Researcher: What surface does this binder cover?

Modeller: A long, mostly helical face of the Listeria flagellar protein FliJ, where aromatic and aliphatic side chains lie among arginines, lysines and glutamines. The 75-residue minibinder lays two helices along it.

Researcher: Here is the target: MDAFDQLTQNIRHQENRASECQVEIRNLRMKLEQLYMAQDKQRQTQDKFLEFQYRRKRQYQNMYDITGQMRFARSQATRVLDILHSNQALRTEHLLEDALQKIRLEIEKTEQEIVRNQALIGDCDQLINQLYQQRTQVLTK

And the starting binder: MSDEEKKKREQKMEAFLLFFEIFELEEKIQAKLDRYLDNEDDPGASLDKLEEYIELSEELEEKVDKLIEIVEEIL

Modeller: All structures and effects here come from computation, with no experiment behind them. Each candidate is compared with the parent, the best design so far. Substitutions are in the binder, and the residues they touch are the target's.

Researcher: Binder Glu58 rests against target Phe52. What's Glu58→His likely to do to binding?

Modeller: Likely nothing, so the parent stays. Histidine only grazes Phe52, while binder Leu50 gains contact with Phe49. Glutamate seems dispensable here.

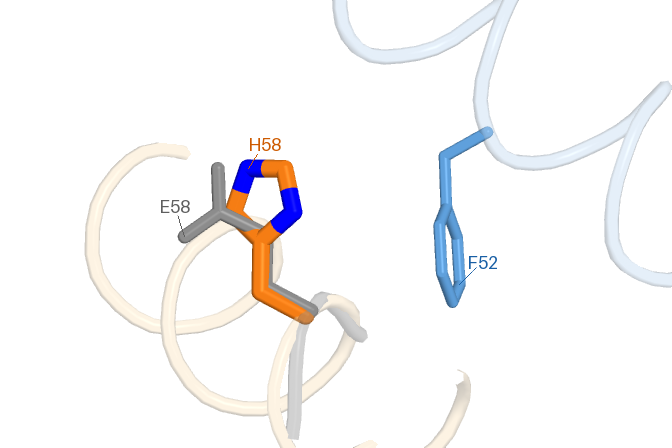
Glu58→His beside target Phe52, with the old side chain gray, the new one orange and the target's residues blue. In every panel, a dashed line is a polar contact in that particular model; the text goes by what most predictions agree on, which may be fewer bonds.

Researcher: Leu33 touches Phe49, Gln88 and Thr92. Is the interaction likely to be reinforced by Leu33→Gly?

Modeller: No, likely severely undermined. No reliable pose emerges. Glycine presumably leaves a hole at the interface and destabilizes the helix.

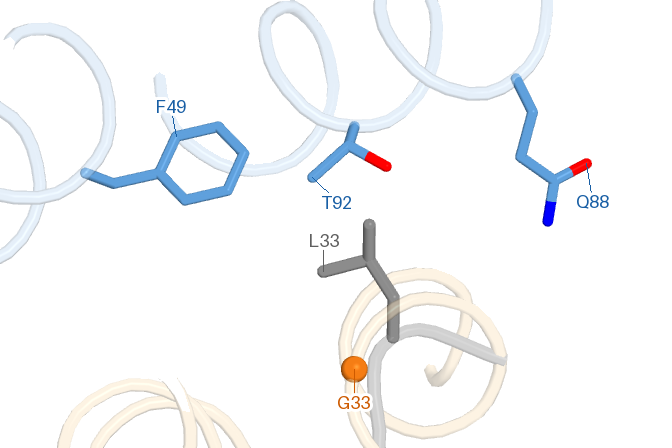
Leu33→Gly with target Phe49, Gln88 and Thr92.

Researcher: Ile54 lies against Lys48 and Phe52. Is the binder worse than the parent after Ile54→Arg?

Modeller: Yes, it is predicted to bind worse. Its placement is uncertain, but arginine may sacrifice hydrophobic packing while bringing positive charge near Lys48.

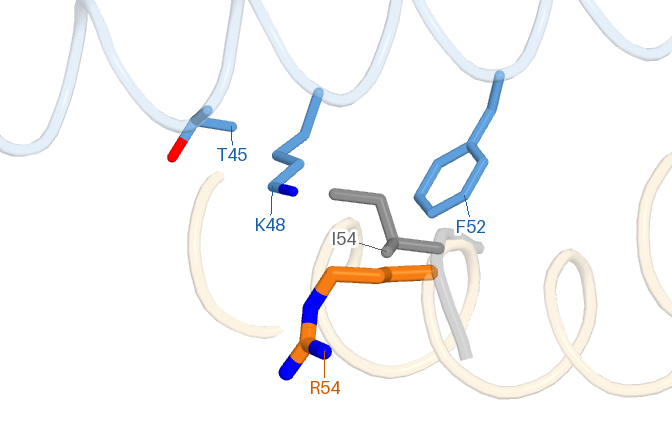
Ile54→Arg with target Thr45, Lys48 and Phe52.

Researcher: Ala15 has no consistent target contact, and Glu72 touches Ile66. What's Ala15→Leu/Glu72→Arg likely to do to binding?

Modeller: Likely enhance it, and this candidate becomes the parent. Leu15 just brushes Met70, as Arg72 does Ile66. Binder Glu26 gains packing against Tyr60, while binder Ile68 loses Met63. These contacts hardly explain the gain, and neither substitution can be credited alone.

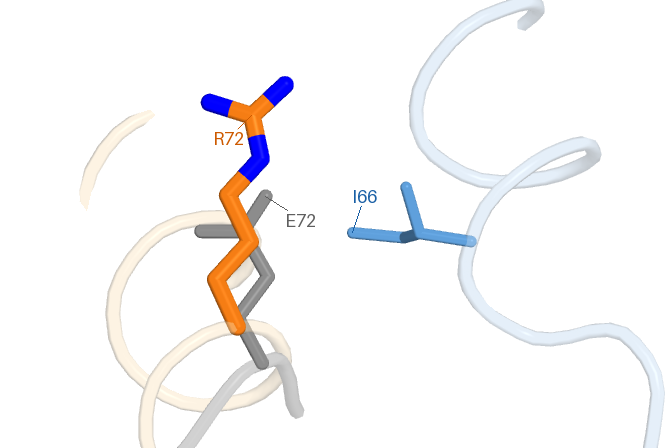
Glu72→Arg with target Ile66.

Researcher: Leu50 contacts Thr45 and Leu96. Is Leu50→Ile likely to reinforce the interaction?

Modeller: Yes, likely by a large margin, so it is carried forward. Ile50 keeps Thr45 and trades Leu96 for Phe49. Elsewhere in the binder, Ile29 reaches Arg56, Gln30 gains a backbone hydrogen bond with Gln88, and Tyr36 bonds to Leu96's backbone. Branching nearer the backbone may seat both helices better.

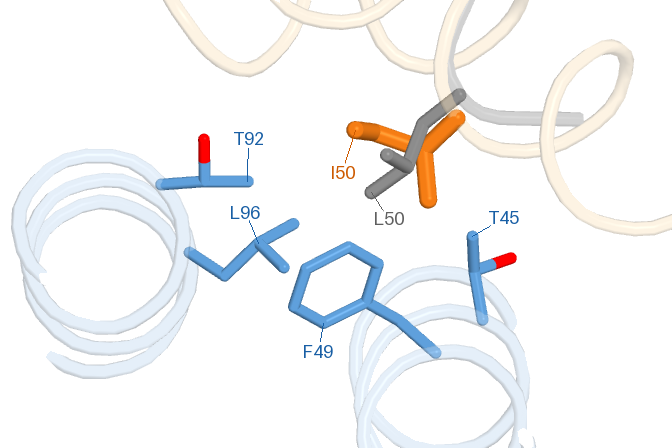
Leu50→Ile with target Thr45, Phe49, Thr92 and Leu96.

Researcher: Leu33 now touches Phe49 and Gln88. Does Leu33→Met make a worse binder than the parent?

Modeller: Yes, modelled binding is weaker. Methionine keeps both partners and adds Thr92, but binder Gln30 loses its backbone bond with Gln88, and binder Tyr53 loses packing against Phe52 and Gln53. Given the glycine result, this site appears to favor leucine's particular size and shape.

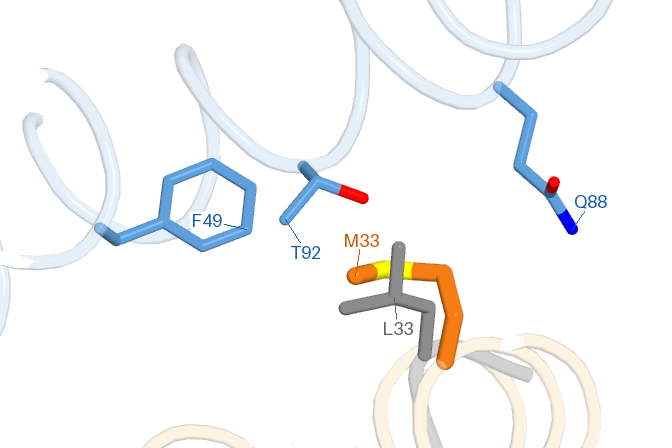
Leu33→Met with target Phe49, Gln88 and Thr92.

Researcher: Ile29 leans on Arg56. What's Ile29→Leu likely to do to binding?

Modeller: Likely enhance it, giving a new parent. Leu29 scarcely reaches Arg56, but binder Ile54 gains Phe49 and binder Val64 gains Tyr60. The binder's Tyr36 loses its bond to Leu96, and its Tyr53 loses Phe52. The benefit may be indirect, perhaps through leucine's stronger preference for helices.

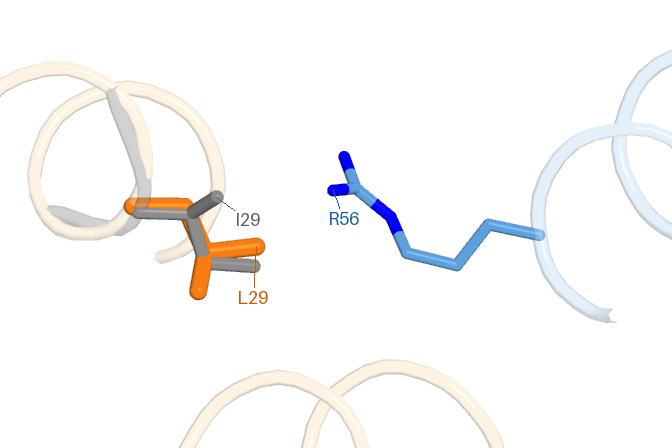
Ile29→Leu with target Arg56.

Researcher: In this parent, Ile68 meets Asn62, Met63 and Ile66. Is the interaction likely to be reinforced by Ile68→Leu?

Modeller: No, likely left as is. Leucine retains Met63 and Ile66. Binder Leu67 loses Met63 and binder Arg72 loses a hydrogen bond to Asn62, suggesting that this end tolerates rearrangement.

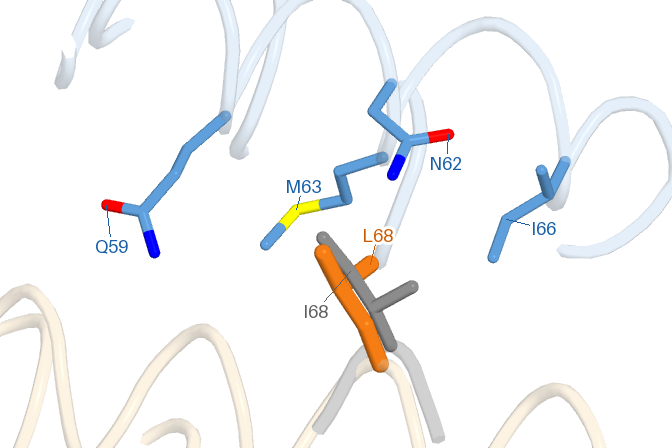
Ile68→Leu with target Gln59, Asn62, Met63 and Ile66.

Researcher: Val71 sits against Ile66, Thr67 and Met70. Is the binder worse after Val71→Ala?

Modeller: No, it is expected to bind about the same. Alanine only skims Thr67, and binder Arg72 again loses its bond to Asn62. Packing this near the helix end probably contributes little.

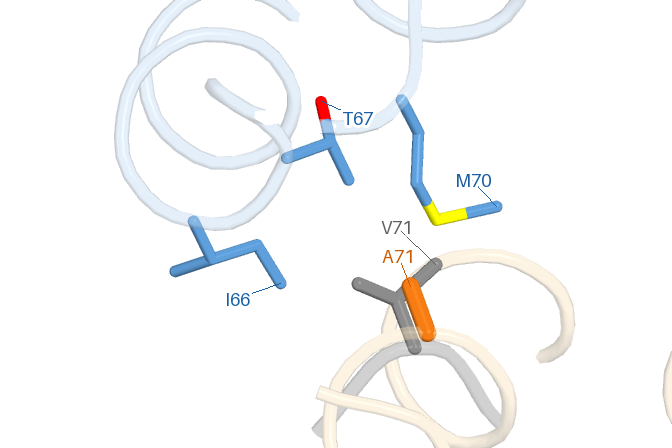
Val71→Ala with target Ile66, Thr67 and Met70.

Researcher: Back to Ile68, against Asn62, Met63 and Ile66. What's Ile68→Asn likely to do to binding?

Modeller: Likely nothing. Asparagine still touches Met63 and Ile66, and binder Tyr36 regains its bond to Leu96's backbone. A hydrophobic side chain seems optional here.

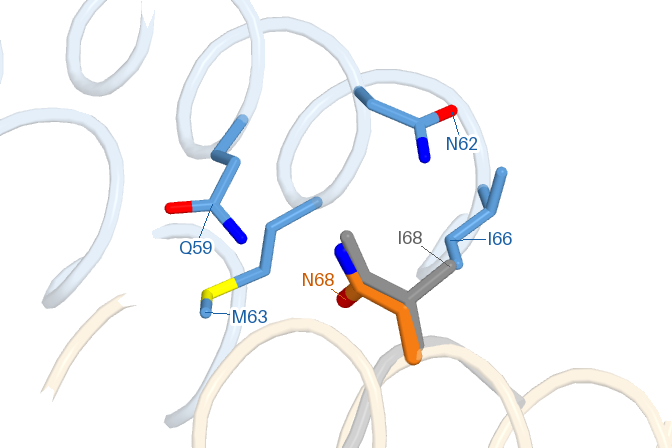
Ile68→Asn with target Gln59, Asn62, Met63 and Ile66.

Researcher: Val64 contacts Gln59 and Tyr60. Is Val64→Leu likely to strengthen the interaction?

Modeller: No, it likely stays as it is. Leucine keeps both partners, while binder Leu60 gains Arg56 and binder Ile68 gains Gln59. There seems to be room for more bulk, but no reward.

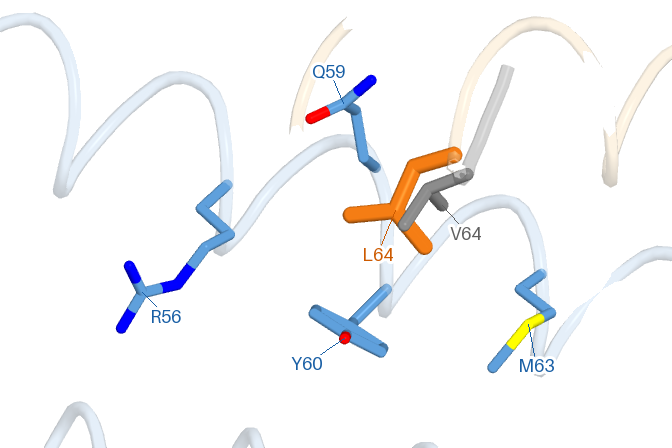
Val64→Leu with target Arg56, Gln59, Tyr60 and Met63.

Researcher: Leu37 rests on Gln88 and Arg91. Does Leu37→Asn leave the binder worse than the parent?

Modeller: No, predicted binding is similar. Asparagine hydrogen-bonds to Thr92 and Gln88's backbone, and lies against Arg91, Thr92 and Leu95. The new bonds may only repay the cost of stripping water from the amide.

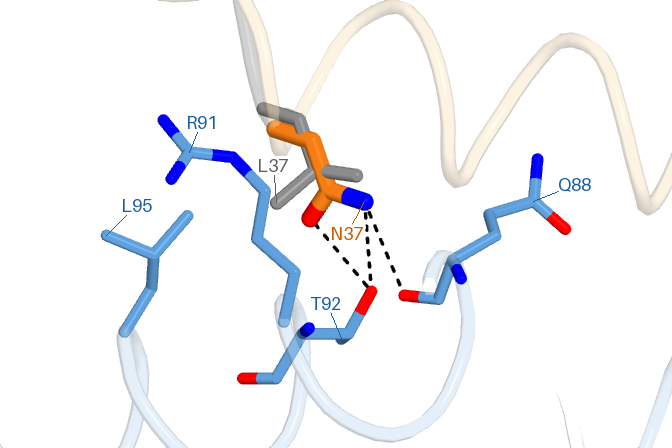
Leu37→Asn with target Gln88, Arg91, Thr92 and Leu95.

Researcher: What's Val71→Leu likely to do to binding, given valine's contacts with Ile66, Thr67 and Met70?

Modeller: Likely nothing. Leucine gives up Ile66 but keeps Thr67 and Met70, which binder Leu75 now touches too. With alanine also tolerated, size appears to matter little here.

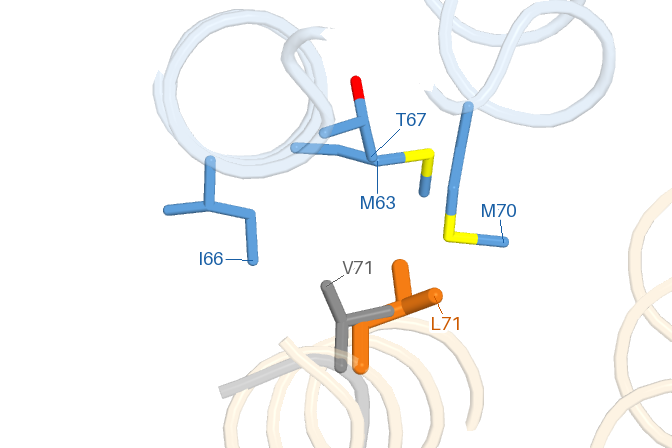
Val71→Leu with target Met63, Ile66, Thr67 and Met70.

Researcher: Leu37 touches Gln88 and Arg91, and Ile68 touches Asn62, Met63 and Ile66. Is the interaction likely to be reinforced by Leu37→Asn/Ile68→Asn?

Modeller: No, likely unchanged. Asn37 forms hydrogen bonds with Gln88, Arg91 and Thr92, and Asn68 retains Met63 and Ile66. Binder Glu40 loses Leu95, and binder Pro43 loses Ala99. Individually neutral, the substitutions appear neutral together too.

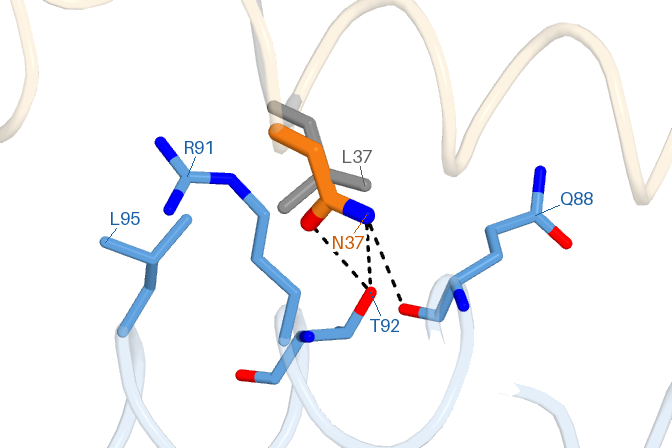
Leu37→Asn in the paired substitution, with target Gln88, Arg91, Thr92 and Leu95.

Researcher: Is the binder worse after Leu37→Ile, at that same contact with Gln88 and Arg91?

Modeller: No, computed binding is about the same. Isoleucine keeps both and adds Leu95, while binder Pro43 loses Ala99. This site seems indifferent to where the side chain branches.

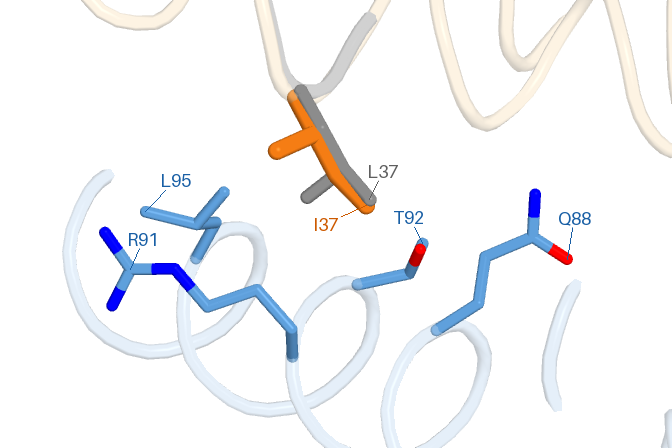
Leu37→Ile with target Gln88, Arg91, Thr92 and Leu95.

Researcher: Pro43, at the start of the binder's second helix, touches Leu95 and Ala99. What's Pro43→Glu likely to do to binding?

Modeller: Likely nothing. Glutamate makes no lasting target contact, so proline's packing is probably incidental.

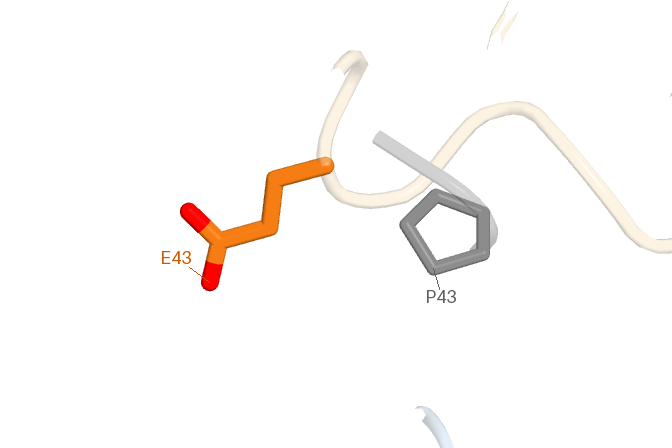
Pro43→Glu, with the old binder laid onto the new pose and no target residue near enough to draw.

Researcher: Leu37→Thr replaces the leucine against Gln88 and Arg91. Is that likely to reinforce the interaction?

Modeller: No, it is likely left as is. Threonine touches Arg91, Thr92 and Leu95, with a backbone hydrogen bond to Arg91. Binder Gln30 loses Ile83 and its backbone bond with Gln88, and binder Glu40 loses its salt bridge to Arg91. Gains and losses may cancel.

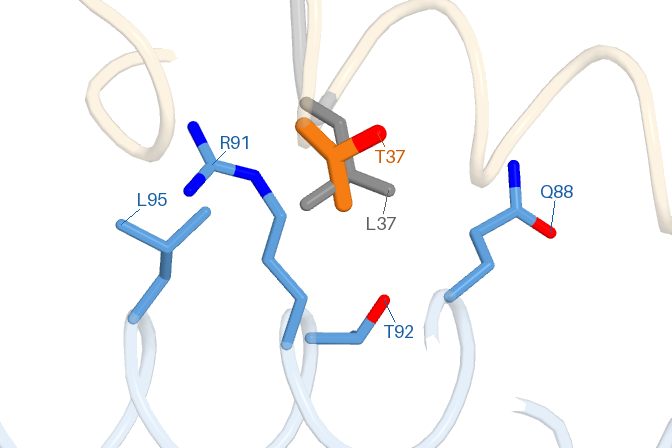
Leu37→Thr with target Gln88, Arg91, Thr92 and Leu95.

Researcher: Which design comes out best overall?

Modeller: The one carrying Ala15→Leu/Ile29→Leu/Leu50→Ile/Glu72→Arg. It is predicted to bind far better than the start, with a confidently modelled interface. Its sequence is: MSDEEKKKREQKMELFLLFFEIFELEEKLQAKLDRYLDNEDDPGASLDKIEEYIELSEELEEKVDKLIEIVREIL

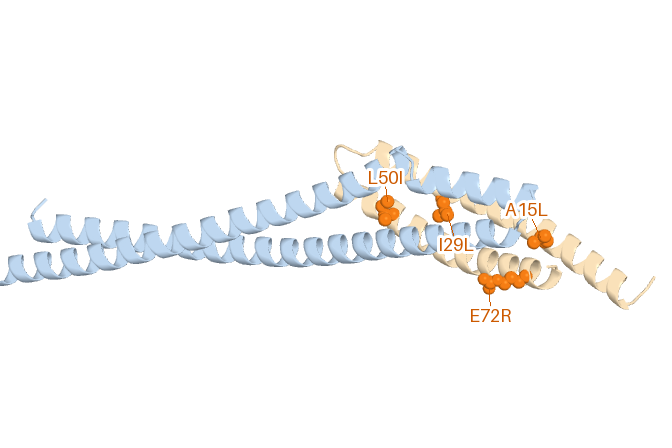
The final complex, with the target pale blue, the binder pale orange and side chains that differ from the start as orange spheres.

Researcher: So what does this target want from a binder?

Modeller: The predictions favor closely fitted aliphatic side chains around target Phe49 and Phe52: binder Leu33, Ile50 and Ile54. They also favor leucine at binder position 29, and Leu15 with Arg72 as a pair.

Around that core, the binder's Glu26, Glu27, Glu40, Glu51 and Glu61 form modelled salt bridges with target Arg56, Arg79, Arg91, Lys41 and Arg55, respectively. Binder Phe19, Tyr36 and Tyr53 add aromatic packing. No candidate changes these residues, so their importance is inferred from contacts alone.

Binder positions 37, 43, 58, 64, 68 and 71 accept the alternatives tried without predicted benefit, even when contacts are added. What the predictions disfavor is disturbing the core, with glycine or methionine at position 33 or arginine at position 54.